How does a binder hold on to a greasy patch that comes with charges attached? On this YlxR domain-containing protein from the Terrabacteria group, the site mixes leucines, prolines and a phenylalanine with arginines and glutamates. Hiding nonpolar surface from water is favorable, but burying a charge without a partner is costly.

The target sequence: MEAPTIAQGVRPRRQPQRTCIACRAEQGKRELIRLVRTPEGRVRVDPSGKANGRGAYVHPNRECWEKALRGGTIKNALKITPAVDDIEALRAFGLALPAKEGDSV

The starting binder, a nanobody: QVKLEESGGGLVQAGGSLRLSCAASGSISSATNMGWFRQAPGKEREFVADIILNGGSTYYADSVKGRFTIYRDNYKNTVYLQMNSLKPEDTAVYYCNAFNRGDFRVYWGQGTQVTVSS

Computed backbone of the complex, before any changes:
Amino acid sequence: MEAPTIAQGVRPRRQPQRTCIACRAEQGKRELIRLVRTPEGRVRVDPSGKANGRGAYVHPNRECWEKALRGGTIKNALKITPAVDDIEALRAFGLALPAKEGDSV
Amino acid sequence: QVKLEESGGGLVQAGGSLRLSCAASGSISSATNMGWFRQAPGKEREFVADIILNGGSTYYADSVKGRFTIYRDNYKNTVYLQMNSLKPEDTAVYYCNAFNRGDFRVYWGQGTQVTVSS
């Protein structure tokens, strides 16, 4: 009688945790929007999550986005003073986000 | 990509009603929010209402609560804005938008004019 050799079991996937720079919450399994400082010194949304550069993460809701744009939050997280045009583009992007986090994903 | 097509704008007397429609085509996640903004001449674009397609959670600007209702079609990616008790200050170009959580991108429609006369 042949018993199957136990090889590699599938381990449960670890879910990376990320901290929102606006609310500082450590929350499991939330999809966060990545902001990137590009090598050229620009700041933009990185929809793929794979763009080269320093990243920072924000919850995809208007409340967190507005908090991230106040004060020096993005500046401190990305170590750059964003260009005026970049700030305006980020503000425009944030207006389209949900007013509150959704109850489900 | 996602395209948004608005319709339903027009001229209406104060106290009247209009219904705006916004149809989304292309690949769109059920977790996407769709909504409406408006911009009057010389003013900044302002939020009106949105709905999360999955679950139907809605949110309204204070200036339109009780007068406007956002809702979706159950079978297609179309949202509606029912605008009742219209006032002259509601005059603006109304833009549909969507944040697609499937690709983390924001999409905008071309705008539709709403004019409310006294």

Residues are numbered sequentially along each chain, not by an antibody scheme. Every structure here is predicted, and every outcome is computed from those structures rather than measured.

At the start, binder F99 and V106 in the CDR3 loop cover nonpolar target residues, including F93. Binder D50 and R101 form salt bridges with target R62 and E31, respectively, and binder N33 hydrogen-bonds to the backbone of target A96. All mutations are in the binder, and each mutant is built on and compared with the reference, the best design so far.

What do F99→Y/R101→L/V106→L do in CDR3?

Result: The mutant ranks worse. In the reference, F99 rests against target I33, P60, F93 and L97, R101 pairs with target E31, and V106 meets target F93 and A96. The mutant cannot be placed reliably, so its contacts are unknown. An added hydroxyl, a lost charge or extra bulk could each be responsible.

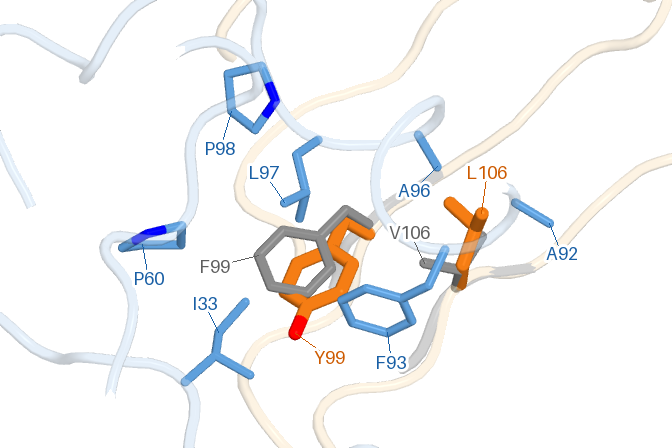
F99→Y/V106→L laid onto the reference pose near target I33, P60, F93 and A96, with old side chains gray, new ones orange and target residues blue. These views use one predicted model apiece and draw its polar contacts as dashes; the text counts only contacts that most of the models share.

How does D103→S/V106→Q compare?

Result: It ranks far worse, with no dependable pose. Binder D103 only grazes target P47, whereas V106 lies on target F93 and A96. A polar amide on that nonpolar surface is the likelier problem, although neither mutation is tested alone.

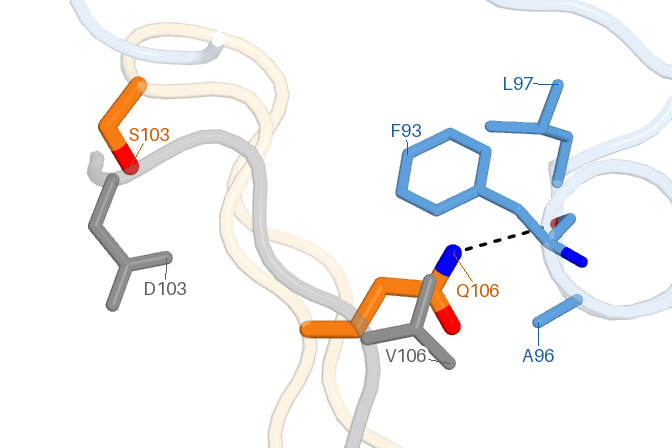
V106→Q/D103→S, shown with target F93, A96 and L97.

What about N33→Q/Y59→K/R105→Q, one mutation in each binding loop?

Result: This combination ranks far worse, and its placement is uncertain. Glutamine keeps the amide of N33 but adds a carbon, possibly spoiling the hydrogen bond to target A96. The other mutations replace side chains that lean on the target, Y59 on its K100 and R105 on its P47.

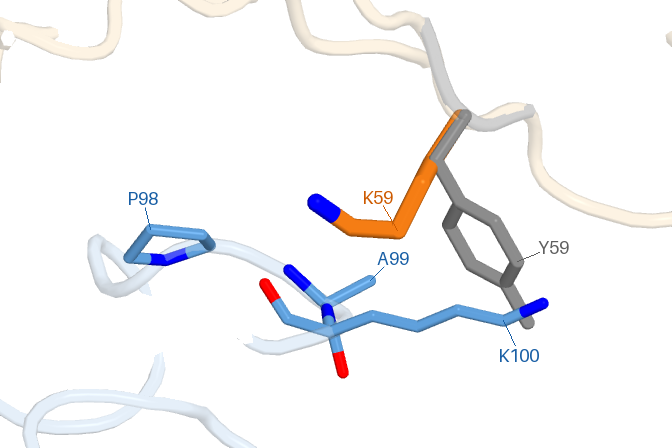
Y59→K overlaid on the reference pose beside target P98, A99 and K100.

Where does N33→D/N97→S land?

Result: It ranks far worse than the reference, and no clear pose emerges. Aspartate resembles asparagine in shape but lacks its hydrogen-bond donor, which may matter opposite the backbone of target A96. Binder N97, in CDR3, only brushes that alanine, though it could also support the loop.

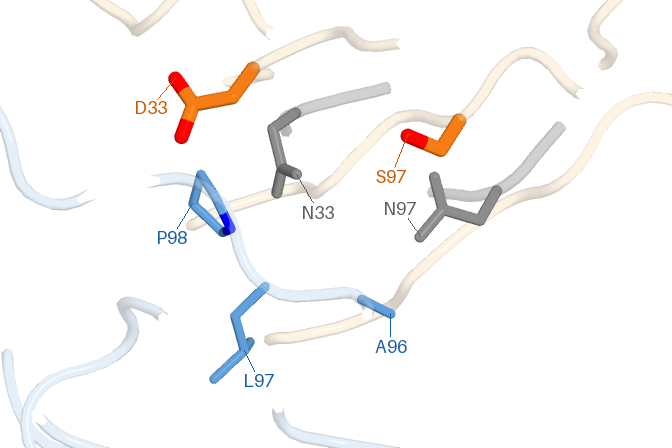
N33→D/N97→S next to target A96, L97 and P98.

What happens with N33→F/D50→M, in CDR1 and CDR2?

Result: The pair ranks far worse. These nonpolar side chains can reproduce neither the hydrogen bond to target A96 nor the salt bridge to target R62. That plausibly leaves polar groups unpartnered, but the prediction is too uncertain to show it.

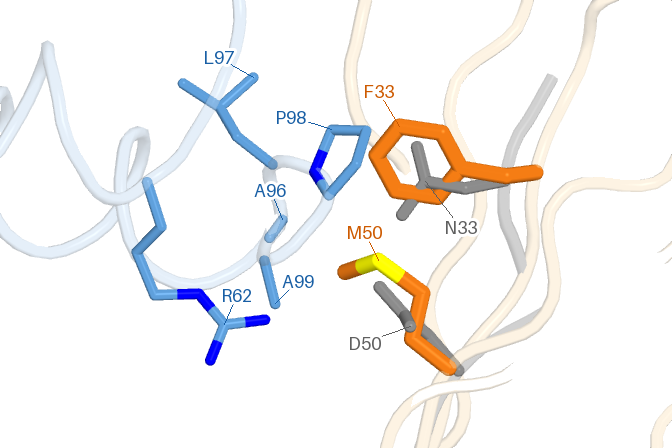
N33→F/D50→M placed on the reference pose, with target R62, A96 and P98.

How does the binder respond to N33→G/D103→F?

Result: It ranks far worse and has no trustworthy pose. Glycine removes the side chain that bonds to target A96 and rests on target P98. Meanwhile, phenylalanine puts a large ring in CDR3 where aspartate only skimmed target P47.

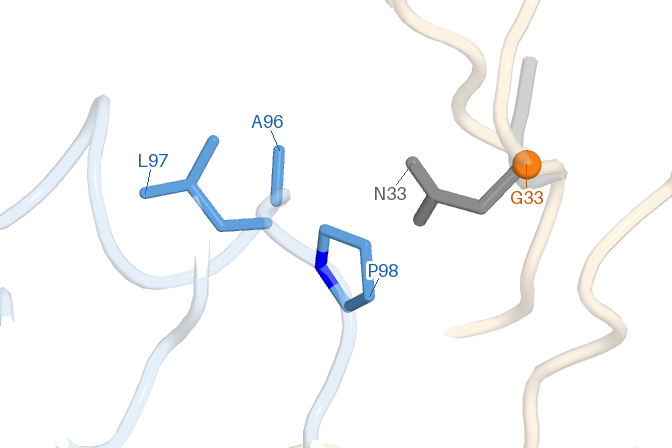
N33→G superimposed on the reference pose near target A96, L97 and P98.

What comes of N54→L/Y59→H, both in CDR2?

Result: The mutant ranks better and becomes the reference. Binder N54 had a glancing contact with target S104, and L54 has no consistent partner. The smaller ring at binder position 59 meets target A99 instead of K100. Elsewhere, binder F99 gains target P98 and binder F104 gains target L32, so the benefit may come from a subtly different seating.

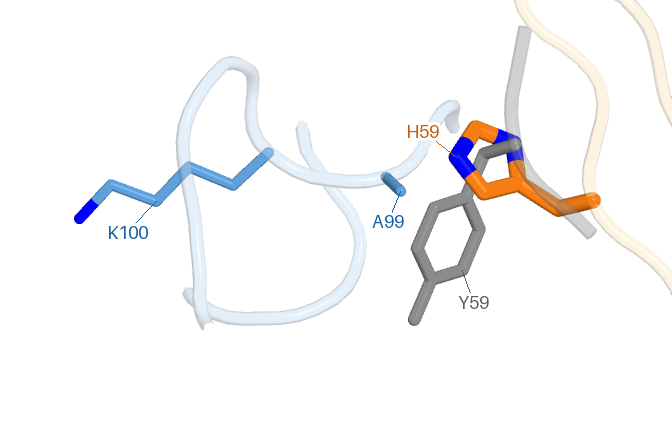
Y59→H beside target A99 and K100.

How do N97→M/F104→L/R105→A play out in CDR3?

Result: The mutant ranks about the same and is not kept. M97 settles onto target A96, and L104 keeps target I33 and P47 while exchanging L32 for V45 and F93. Binder R101 adds a hydrogen bond to the backbone of target R30. However, A105 lets go of target P47, and binder F99 loses target I33 and P60. The gains and losses appear to cancel.

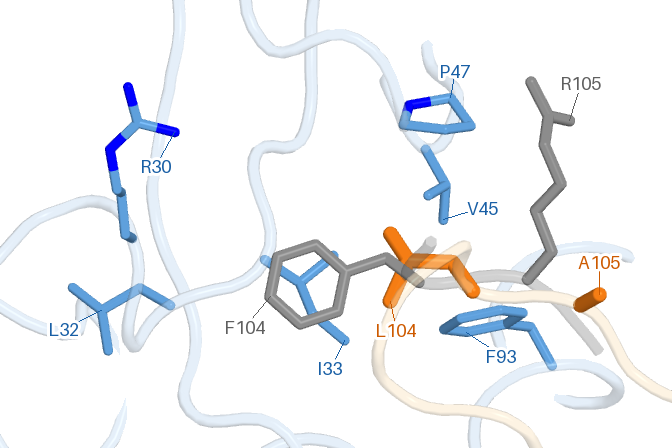
F104→L/R105→A among target L32, I33, V45, P47 and F93.

What is the effect of N33→G/D50→R/N97→G?

Result: This mutant ranks far worse, with its position on the target unresolved. Arginine puts a positive charge where D50 paired with target R62, which suggests repulsion. The glycines also remove side chains near target A96 and may loosen the loops.

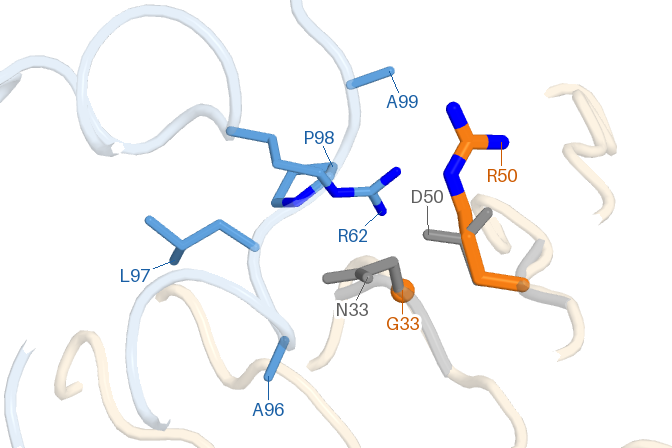
D50→R/N33→G laid onto the reference pose, with target R62, A96 and P98.

How does F99→A/R105→I/V106→W fare?

Result: It ranks far worse. Alanine gives up the ring that touches target I33, P60, F93, L97 and P98. Tryptophan may crowd target F93 and A96, and isoleucine replaces the long side chain lying on target P47. Without a reliable pose, these remain possible causes only.

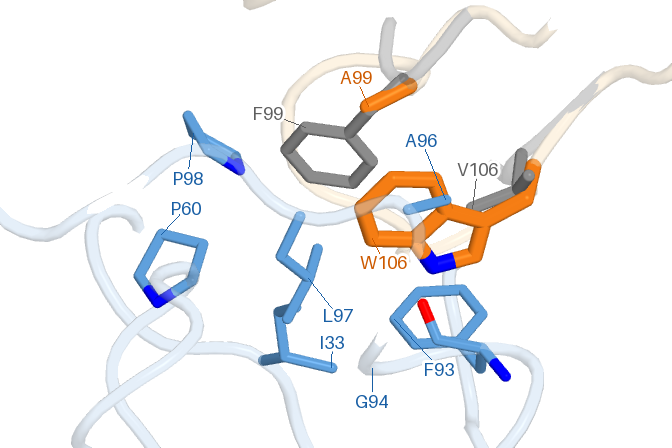
F99→A/V106→W overlaid on the reference pose, with target I33, P60, F93 and A96.

And N97→D/F99→W?

Result: The design ranks far worse, and the prediction finds no convincing arrangement. Tryptophan is still aromatic, but may not fit where phenylalanine sits among target I33, P60 and L97. Aspartate adds a charge near target A96, which could be costly too.

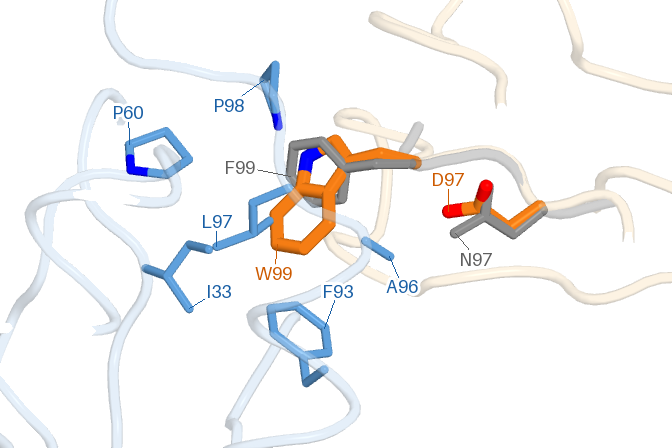
F99→W/N97→D on the reference pose, near target I33, P60, A96 and L97.

What does a pair of glutamines, N33→Q/D103→Q, do?

Result: Together they rank far worse, leaving the pose in doubt. Binder D103 has little contact with target P47, so suspicion falls on lengthening N33, whose bond to the backbone of target A96 probably depends on reach.

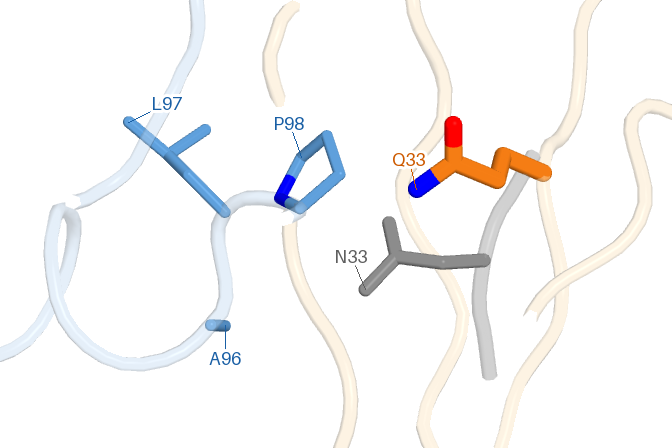
N33→Q alongside target A96, L97 and P98.

Where does A31→I/H59→Y/N100→D come out?

Result: It ranks better, and all three mutations enter the reference. The restored tyrosine keeps target A99 and also reaches target S104 and V105, which may help. Binder positions 31 and 100 have no persistent target contact before or after, so any effect there is presumably indirect. The gain comes despite framework E44 now lying near the like charge of target E88.

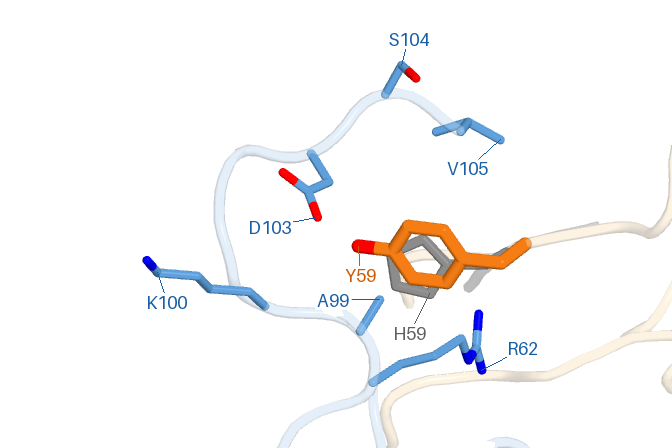
H59→Y with target A99, K100, S104 and V105.

What follows from N97→D/R105→G in CDR3?

Result: The mutant ranks far worse and cannot be positioned with confidence. Glycine removes the side chain resting on target P47, but the earlier mutant with A105 lost that contact and held level. Loop flexibility or the new charge near target A96 therefore seems a likelier cause.

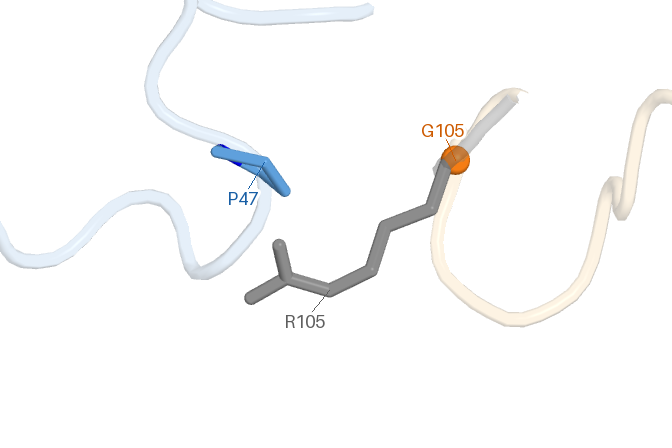
R105→G superimposed on the reference pose beside target P47.

How about D50→G/I52→V in CDR2?

Result: These two rank far worse, with no settled pose. Glycine cannot form the salt bridge to target R62, and valine trims a side chain that lies against target P98. Losing the charge is the larger chemical change, though its share is not isolated.

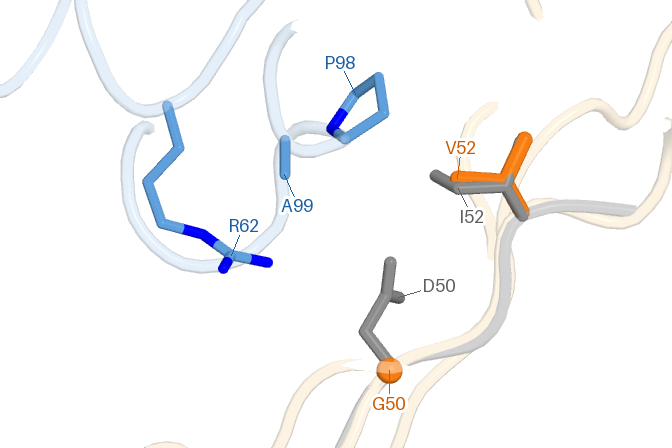
I52→V/D50→G laid onto the reference pose near target R62, P98 and A99.

What happens to the ranking with F99→L/R101→I/D103→E?

Result: The mutant ranks far worse, and its contacts cannot be read reliably. Leucine lacks the flat ring that covers target I33, P60, L97 and P98, while isoleucine cannot pair with target E31. Lengthening the acid near target P47 looks milder.

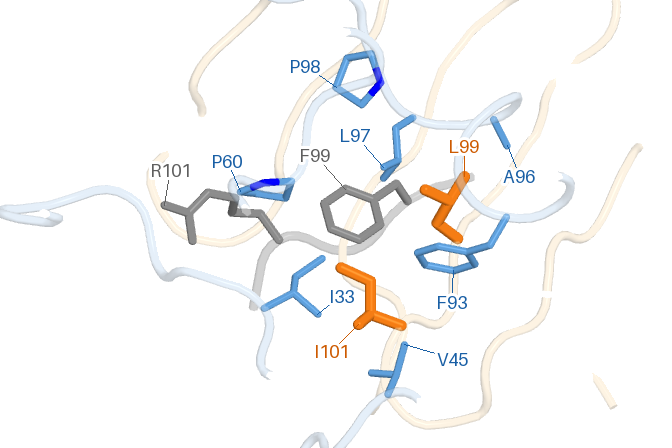
F99→L/R101→I, with target I33, P60, L97 and P98.

What do I28→T/T32→K do in CDR1?

Result: The pair ranks better and is carried forward. Binder position 28 has no lasting target contact in either form, and K32 merely brushes target P98, as threonine did. The contacts do not explain this gain.

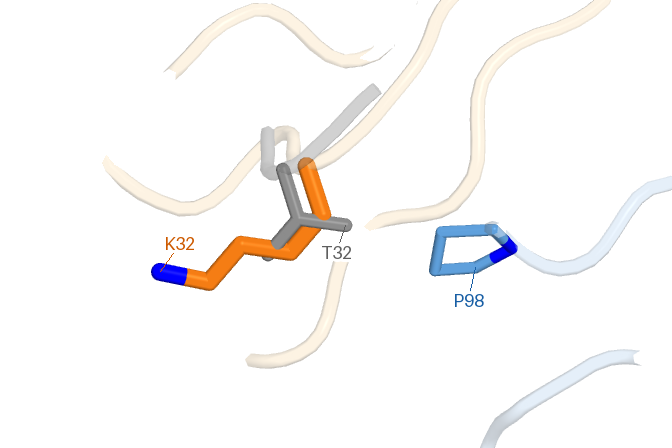
T32→K next to target P98.

How does I31→L/K32→T/R101→I compare?

Result: It ranks far worse, and the binder adopts a different pose. The salt bridge to target E31 is gone, with I101 lying on target L97 instead. Binder T32 now meets target F93, while position 31 still has no regular partner. The charge pair may have helped set the binder's orientation.

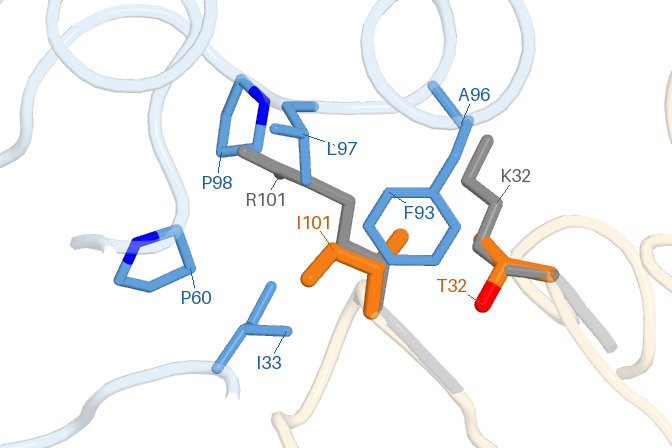
R101→I/K32→T near target F93, L97 and P98, with the old binder laid onto the new pose.

The best design overall carries I28→T/A31→I/T32→K/N54→L/N100→D relative to the start, with position 59 back at tyrosine. It ranks far better than the starting nanobody, and its interface is predicted with confidence.

Its sequence: QVKLEESGGGLVQAGGSLRLSCAASGSTSSIKNMGWFRQAPGKEREFVADIILLGGSTYYADSVKGRFTIYRDNYKNTVYLQMNSLKPEDTAVYYCNAFDRGDFRVYWGQGTQVTVSS

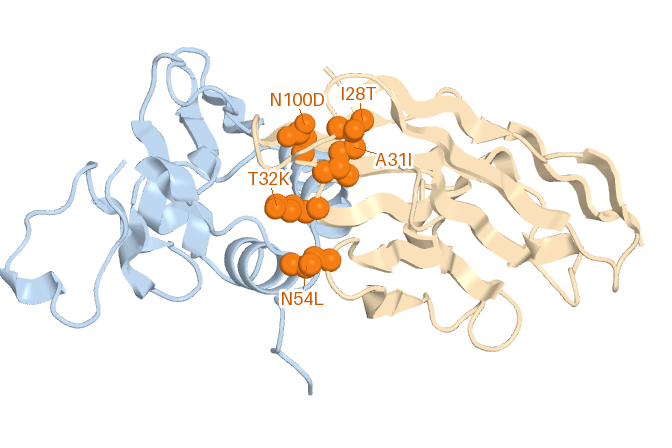
The whole final complex, with the target pale blue, the binder pale orange and side chains that differ from the start as orange spheres.

So what does this target want from a binder? The predictions favor a nonpolar center supplied by CDR3: F99 against target I33, P60, L97 and P98, a compact V106 against target F93 and A96, and a hydrophobic residue at 104 near target I33 and P47. Leucine at 104 is tolerated in one combination. Around that center, binder F37 covers target L95 and A96, I52 meets target P98, and Y59 meets target A99.

They also favor specific polar partners: the short amide of N33 for the backbone of target A96, acidic D50 for target R62, and basic R101 for target E31. Every mutant that alters binder N33, D50, F99, R101 or V106 ranks worse, although each carries other mutations too. The same holds for the lightly contacting binder D103, which only ever changes alongside one of those five.

The modelled results thus argue against removing or reversing the paired charges, resizing the central side chains, or adding polarity opposite target F93 and A96. They favor keeping that core and varying the loop positions around it, where the retained mutations make little direct contact with the target.